Target, a MerR family transcriptional regulator from Spirochaetota (possibly a single domain of it): MKGYSTGEVETMLDLPASTLRFWEKEVPFLAPRKDVFGRRVYTPLDLCVLSRLKYLALSRKLGLKAACRTMETELMLGDHSMKADIIALRTSLYALVSDLRALRESR

Starting nanobody: QVQLQESGGGLVQPGGSLRLSCAASGDIVSLLITGWYRQSPGKQRELVATIFFDGTKNHVYSVKGRFTISRENAKNAWYLQMNSLKPEDTGVYYCHADVFSEPDSWGQGTQVTVSS

Backbone model:
Amino acid sequence: MKGYSTGEVETMLDLPASTLRFWEKEVPFLAPRKDVFGRRVYTPLDLCVLSRLKYLALSRKLGLKAACRTMETELMLGDHSMKADIIALRTSLYALVSDLRALRESR
Amino acid sequence: QVQLQESGGGLVQPGGSLRLSCAASGDIVSLLITGWYRQSPGKQRELVATIFFDGTKNHVYSVKGRFTISRENAKNAWYLQMNSLKPEDTGVYYCHADVFSEPDSWGQGTQVTVSS
Repeated sequence: MKGYSTGEVETMLDLPASTLRFWEKEVPFLAPRKDVFGRRVYTPLDLCVLSRLKYLALSRKLGLKAACRTMETELMLGDHSMKADIIALRTSLYALVSDLRALRESR
Repeated sequence: QVQLQESGGGLVQPGGSLRLSCAASGDIVSLLITGWYRQSPGKQRELVATIFFDGTKNHVYSVKGRFTISRENAKNAWYLQMNSLKPEDTGVYYCHADVFSEPDSWGQGTQVTVSS
């Protein structure tokens, strides 16, 4: 599966590594895995979560706690330990996209 | 398998404009992250812009205000509108996609040359 390094995520999302690490500590549904060397590996789904957090917390200026509450209301938490059921995860992500589109503001 | 095809590259004078297009085909479940990268002669491939499935866009600093990424989910297509082109923008442009079942899909590249 494709994984992104912290440096790649910083570039793709225009976010500092310090912000990424702080959000990992404060956001219960953001838990990137680590490789054998202890380096963080972000999945495409992790990037989608981070993108939404950035929009809510920084662009909408809700702050991190309110952004997390908003996302928890919108977010369908997948449980990859069940069956690695891609269809169930896709369905949950699609529902989140639909909710995000209703709340999204264009720039 | 997912196949990506770029189009819209070419030769343009400084200050000109180009619009790149990427069309995805094949066994597509969902396009999570789509984007554009470029590779100048003698340099590593570098990110230009990304657009996420929810429409959120990010552009690297060197192209902010000049380039705009956009996406048509119904067509499995995304675009890069390039305005105010500079010679430094010369390179091969690659579209990129992450999908649920086949992340890290790449196009074959389209040449953009900004004449001097």

The site is a largely helical surface of the target, with adjoining loops near the N-terminus and at Thr43, and it mixes nonpolar, polar and basic side chains. Numbering is sequential along each chain and follows no antibody scheme. All structures and binding outcomes here are computed, and none has been measured. Edits are always in the nanobody, and each variant is made from and compared with the working design, the best so far. At first this is the starting sequence, which has no reliably modelled position on the target.

F52L/P103Q scores below the starting design. It replaces an aromatic ring in CDR2 with a smaller aliphatic group and removes a proline from CDR3. Neither sequence docks reliably, so there are no contacts to explain the difference.

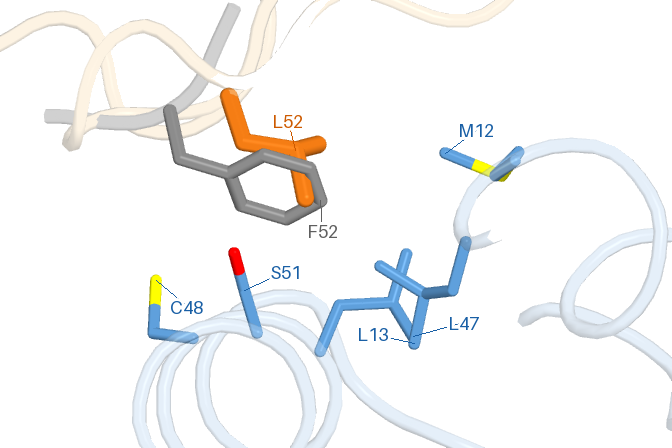
F52L near target Leu13, Leu47, Cys48 and Ser51, with the old side chain gray, the new one orange and target residues blue, as in all close-ups. Each close-up shows one of several predicted models, with close polar atoms joined by dashes; the text goes by what most predictions agree on, which may be fewer bonds.

T56I/F100V scores above the starting design and becomes the working design. A defined complex now emerges, with Ile56 in CDR2 resting against target Tyr55 and Val100 in CDR3 against target Leu93, Leu96 and Val97. Branched nonpolar side chains plausibly suit both surfaces, although the gain cannot be assigned to either edit alone.

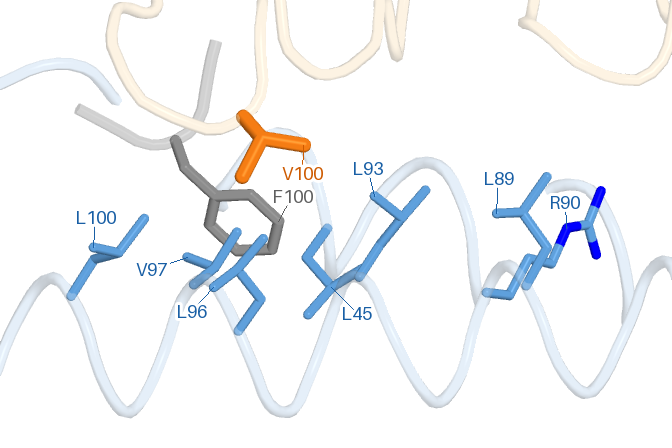
F100V with target Leu93, Leu96 and Val97.

The V29G/H96L variant scores far below the working design. Val29 in CDR1 only grazes target Leu96, and His96 in CDR3 only grazes target Tyr4, yet the variant has no dependable binding geometry. Such faint contacts do not explain the drop, which may instead reflect altered loop shape.

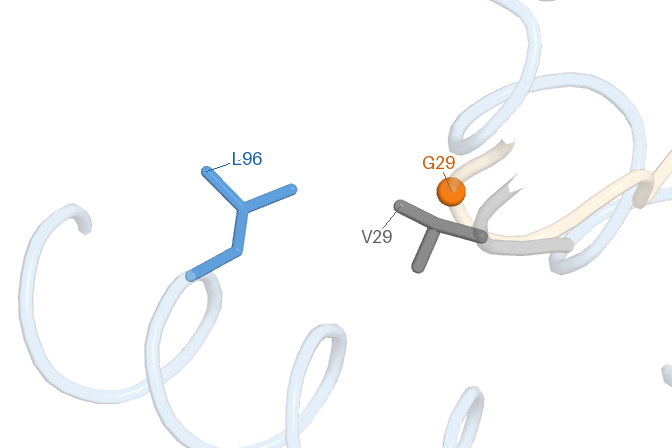
V29G beside target Leu96.

N58M/S101D scores far below the working design, and its placement becomes uncertain. Asn58 in CDR2 hydrogen-bonds to the backbone of target Met12 and lies against Met12 and Leu13, whereas Ser101 just brushes target Leu100 and Arg104. Methionine cannot donate that hydrogen bond, and aspartate adds negative charge to CDR3; either could contribute.

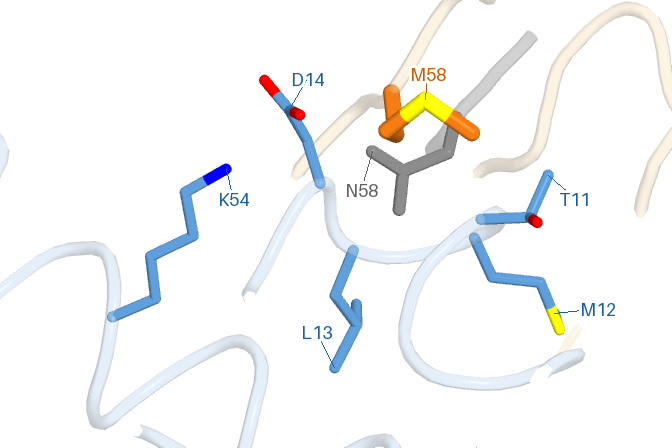
N58M near target Thr11, Met12 and Leu13.

With F52L/I56F, the design scores far below the working design and no longer docks reliably. The ring of Phe52 covers a mostly nonpolar patch of target Leu13, Leu47, Cys48 and Ser51, which leucine would probably fill less well. Phenylalanine at 56 may also be too bulky where isoleucine meets target Tyr55. Both variants carrying F52L fare poorly, though neither isolates it.

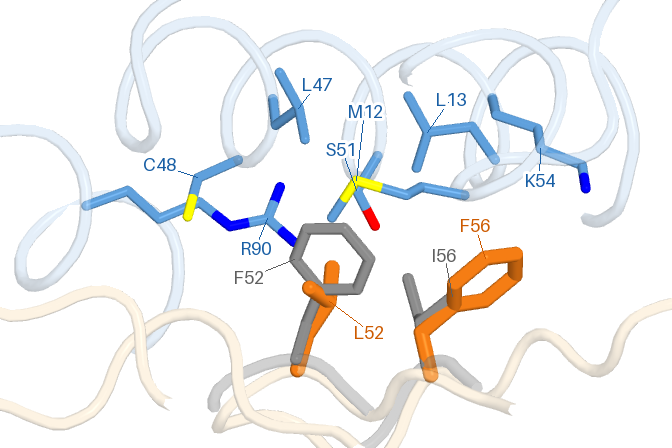
F52L/I56F overlaid on the earlier complex, with target Leu13, Leu47, Cys48 and Ser51.

D54N/I56R also scores far below the working design, with no settled complex. Asp54 in CDR2 forms a salt bridge with target Arg90, which neutral asparagine cannot retain. Arginine at 56 replaces a nonpolar contact with target Tyr55 by a long, charged side chain. Both edits make the loop more positive, which may sit badly with the basic residues on this surface.

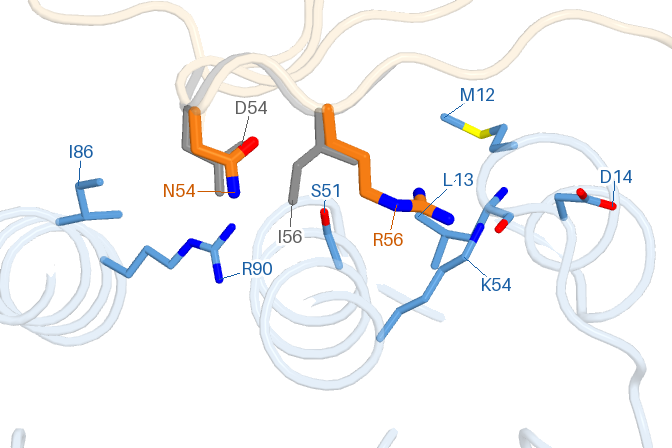
D54N/I56R overlaid on the earlier complex, with target Lys54 and Arg90.

L31I alone scores below the working design. Neither side chain at this CDR1 position keeps steady contact with the target, but the nanobody shifts. Leu32 gains target Pro44, and Asn58 gains a hydrogen bond to the backbone of target Thr11. Meanwhile, Asp54 loses its salt bridge, Asn58 leaves target Leu13 and Val100 leaves target Val97. The effect seems indirect, perhaps arising from branching closer to the backbone.

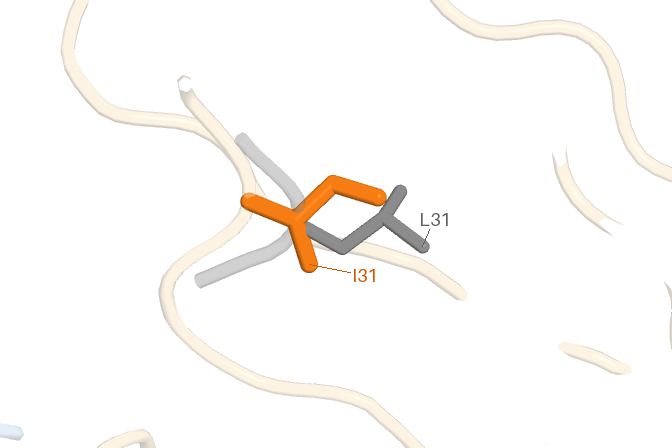
L31I, with no target residue close enough to be drawn.

The single edit D98S scores below the working design. Asp98 in CDR3 hydrogen-bonds to target Tyr4 and fits against Tyr4 and Pro44. Serine hydrogen-bonds to target Lys2 and Tyr4 but gives up that packing. In the shifted complex, Leu32 reaches target Pro44 and Asp104 bonds to Tyr4, while the Asp54 salt bridge and the Val100 contact with target Val97 disappear. Hydrogen bonding alone apparently does not replace the fit and charge of aspartate.

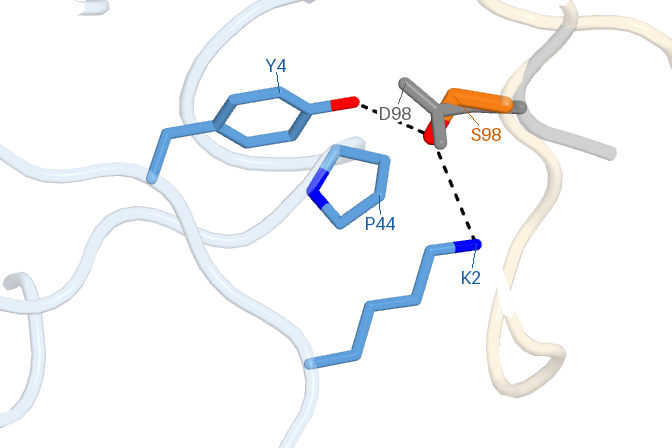
D98S with target Lys2, Tyr4 and Pro44, the old nanobody overlaid on the new complex.

V29Y/N58Y scores level with the working design, which stays in place. Tyr58 keeps the contacts with target Met12 and Leu13, adds Ser51, and exchanges the backbone hydrogen bond for one to that serine. Tyr29 merely skims target Asp85. The nanobody moves, bringing Ile33 onto target Cys48 but separating Val100 from target Val97 and breaking the salt bridges from Asp54 to target Arg90 and from Lys64 to target Asp14. The gains and losses may cancel.

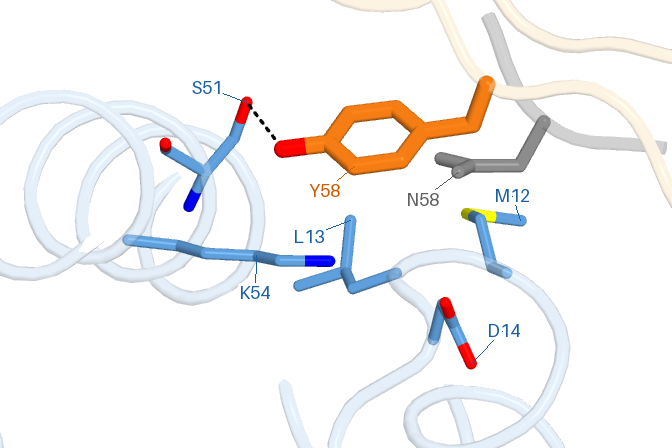
N58Y with target Met12, Leu13 and Ser51.

L32Y/I56L scores far below the working design and yields no reliable complex. Leu32 in CDR1 nestles against target Cys48 and Leu93, where a larger, more polar tyrosine may not fit. Leucine at 56 keeps the size of isoleucine but presents a different shape to target Tyr55.

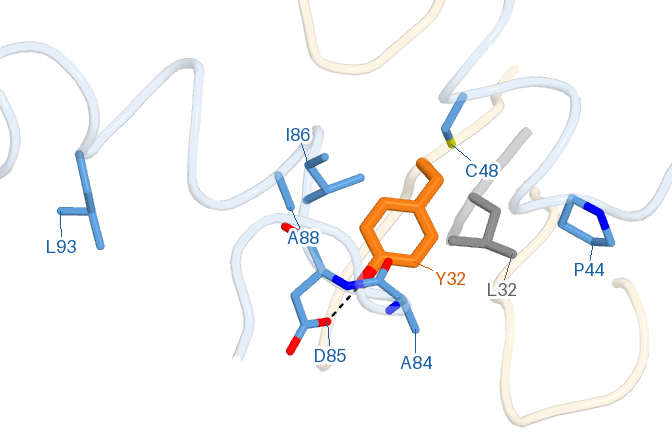
L32Y near target Pro44, Cys48 and Leu93.

The pair I33Y/D104K scores far below the working design, again without a defined placement. Ile33 in CDR1 sits on target Pro44 and Leu47, a nonpolar surface that tyrosine could crowd. Asp104 in CDR3 lies against target Lys2 and forms a salt bridge with it, so lysine would be expected to turn attraction into repulsion.

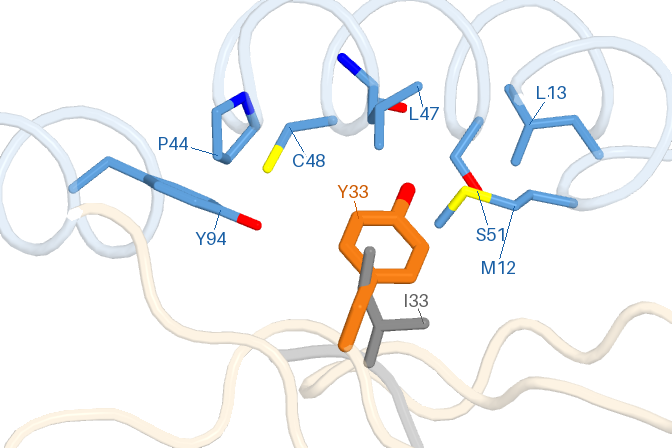
I33Y near target Pro44, Leu47 and Cys48.

N58Y/D98P scores far below the working design, and the docking becomes unreliable. Tyrosine at 58, facing target Met12 and Leu13, was tolerated alongside V29Y, making proline the likelier cause. It removes the carboxylate available to hydrogen-bond with target Tyr4 and constrains the CDR3 backbone next to target Pro44.

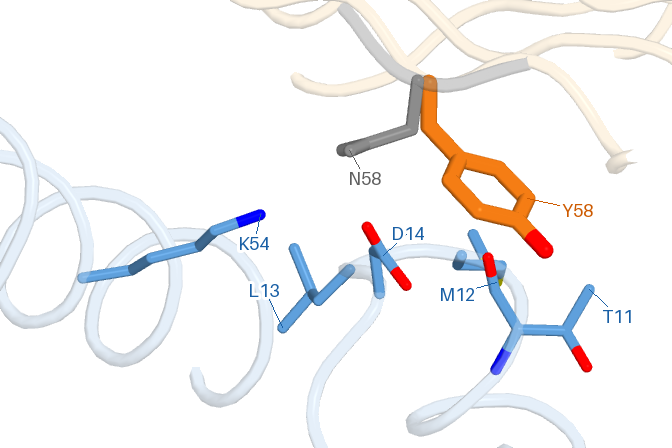
N58Y overlaid on the earlier complex, with target Met12 and Leu13.

E102N scores above the working design and is carried forward. Neither glutamate nor asparagine at this CDR3 position holds a steady target contact. The nanobody settles differently: Asp54 switches its salt bridge from target Arg90 to Arg52, Phe53 leaves Arg90, and Val100 leaves target Val97. These contacts do not clearly explain the gain, though a shorter, neutral side chain may let the loop sit more favorably.

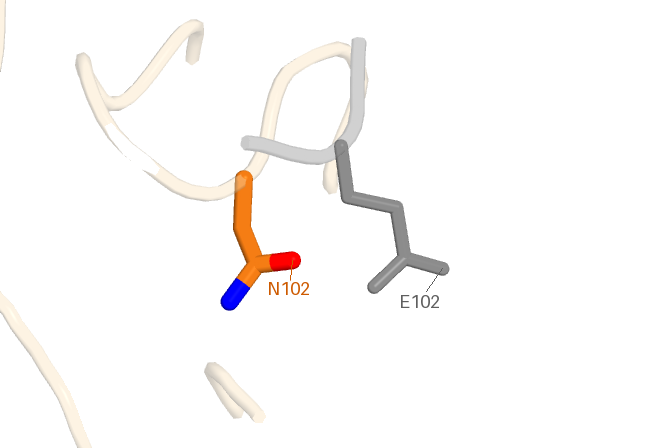
E102N, with no target residue near enough to appear.

D54I scores far below the new working design and cannot be placed with confidence. Isoleucine removes the salt bridge to target Arg52 and puts a nonpolar group beside that charge. This single edit suggests that the carboxylate matters, in keeping with the earlier D54N/I56R result.

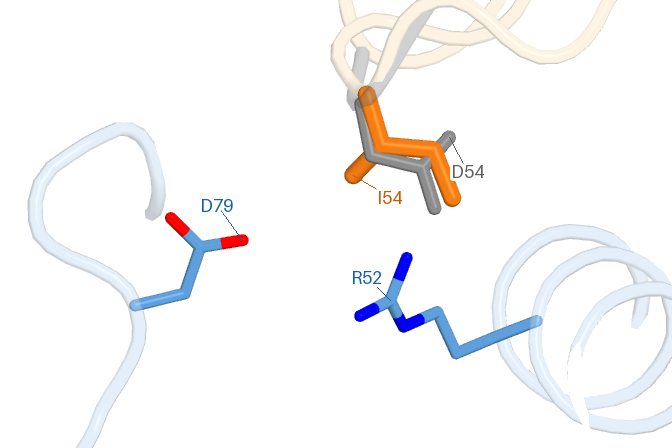
D54I overlaid on the earlier complex, with target Arg52 and Asp79.

L32I/I33F likewise scores far below the working design, leaving no dependable complex. Leu32 now rests on target Leu45 and Cys48, and Ile33 on target Pro44 and Leu47. Both replacements remain hydrophobic, so shape is the probable difficulty. Each variant that puts a ring at 32 or 33 fares badly, though always with a second edit present.

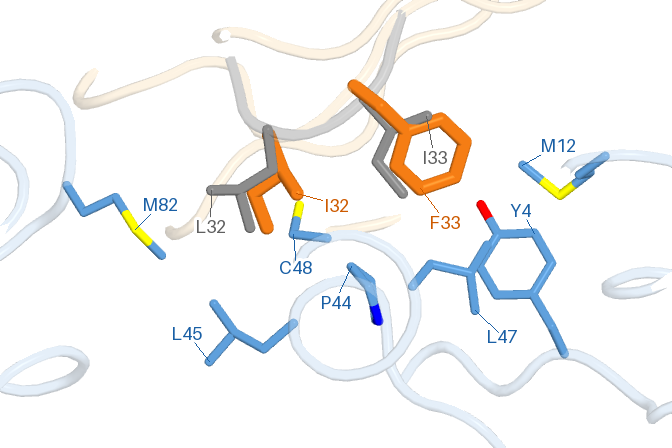
L32I/I33F overlaid on the earlier complex, with target Pro44, Leu45, Leu47 and Cys48.

S30A/H96N scores far below the working design. Ala30 in CDR1 faintly touches target Arg90, where serine has no steady partner, and Asn96 loses the marginal contact of histidine with target Tyr4. The nanobody shifts and the salt bridge from Asp54 to target Arg52 breaks, which may account for part of the drop. As with V29G/H96L, the loss of His96 could disturb the support of the loops.

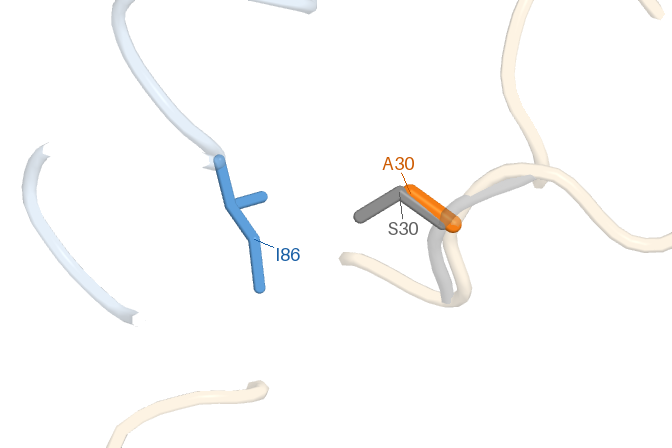
S30A near target Ile86, the old nanobody overlaid on the new complex.

N58Y/P103T scores above the working design and replaces it. Asn58 hydrogen-bonds to the backbone of target Thr11 and Met12 and touches Met12. Tyrosine instead spreads across target Met12, Leu13 and Ser51, hydrogen-bonding to Ser51, including its backbone, while the nanobody's Thr50 also reaches Met12. Thr103 loses the slight contact of proline with target Lys2. A ring tipped with a hydroxyl plausibly suits this mixed patch, but the differing outcomes of N58Y variants suggest that its value depends on the accompanying edits.

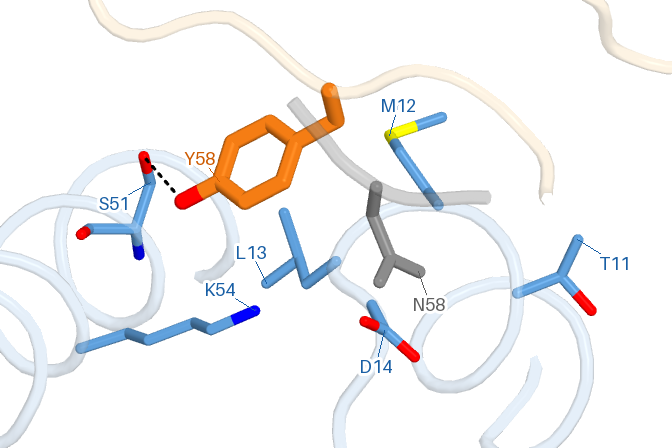
N58Y with target Thr11, Met12, Leu13 and Ser51.

L31I/F53Y scores above the working design, and both edits are kept. Phe53 in CDR2 contacts target Cys48, whereas Tyr53 extends to Lys83 and Ile87 as well. Ile31 now grazes target Lys83, and Asn102 comes to rest on target Leu45, hydrogen-bonding to its backbone. Since L31I alone was unfavorable earlier, the longer reach of tyrosine is the likelier benefit, although the background has since changed.

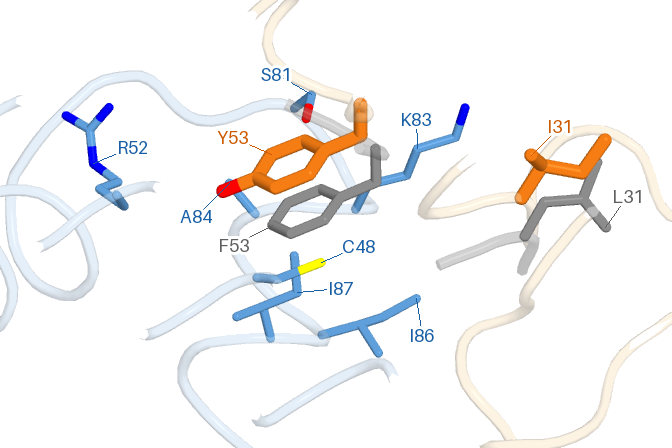
L31I/F53Y with target Cys48, Lys83 and Ile87.

V29E/D98Q scores far below the working design and has no reliable placement. Val29 only brushes target Met82 and Lys83, while Asp98 still hydrogen-bonds to target Tyr4 and fits against Tyr4 and Pro44. The longer, neutral glutamine probably cannot reproduce that geometry, consistent with the serine and proline variants, although the new charge at 29 may contribute.

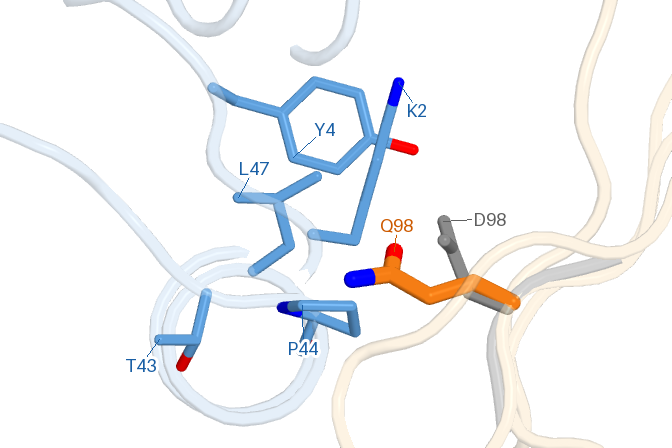
D98Q overlaid on the earlier complex, with target Lys2, Tyr4 and Pro44.

The best design overall carries L31I/F53Y/T56I/N58Y/F100V/E102N/P103T. It scores far above the starting nanobody, and its interface is predicted with confidence.

Final sequence: QVQLQESGGGLVQPGGSLRLSCAASGDIVSILITGWYRQSPGKQRELVATIFYDGIKYHVYSVKGRFTISRENAKNAWYLQMNSLKPEDTGVYYCHADVVSNTDSWGQGTQVTVSS

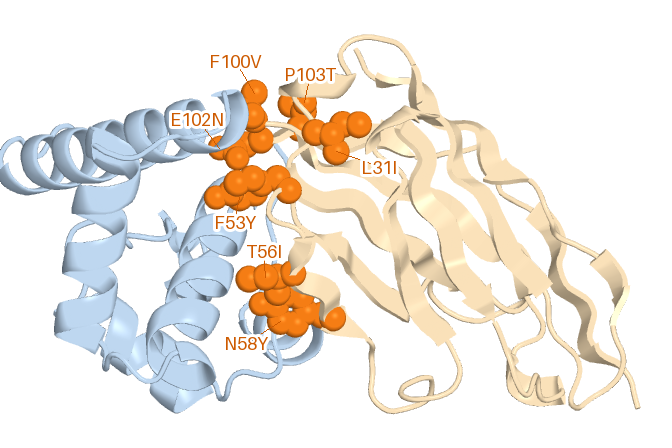
The final complex, with the target pale blue, the nanobody pale orange and side chains that differ from the start as orange spheres.

The predictions favor a closely fitted nonpolar core on the target surface around Pro44, Leu47 and Cys48. The nanobody supplies it with aliphatic Leu32 and Ile33 and aromatic Phe52, which also covers target Leu13 and Ser51. Around this core, Tyr53 reaches target Lys83 and Ile87, Ile56 meets target Tyr55, and Tyr58 combines packing on target Met12 and Leu13 with a hydrogen bond to Ser51. The nanobody's Thr50 and framework Leu47 also lie against target Met12.

Toward the target's N-terminus, the predictions favor short polar side chains in CDR3: Asp98 for target Tyr4, Asp104 for target Lys2, and neutral Asn102, which lies along target Met1 and Thr43 to Leu45 and hydrogen-bonds to the backbone of Lys2 and Leu45. They also favor keeping Asp54, although its salt bridge is not among the final contacts. Changes to avoid, mostly inferred from paired edits, are rings at 32, 33 or 56, a smaller side chain at 52, positive charge at 56 or 104, and replacement of Asp54, His96 or Asp98.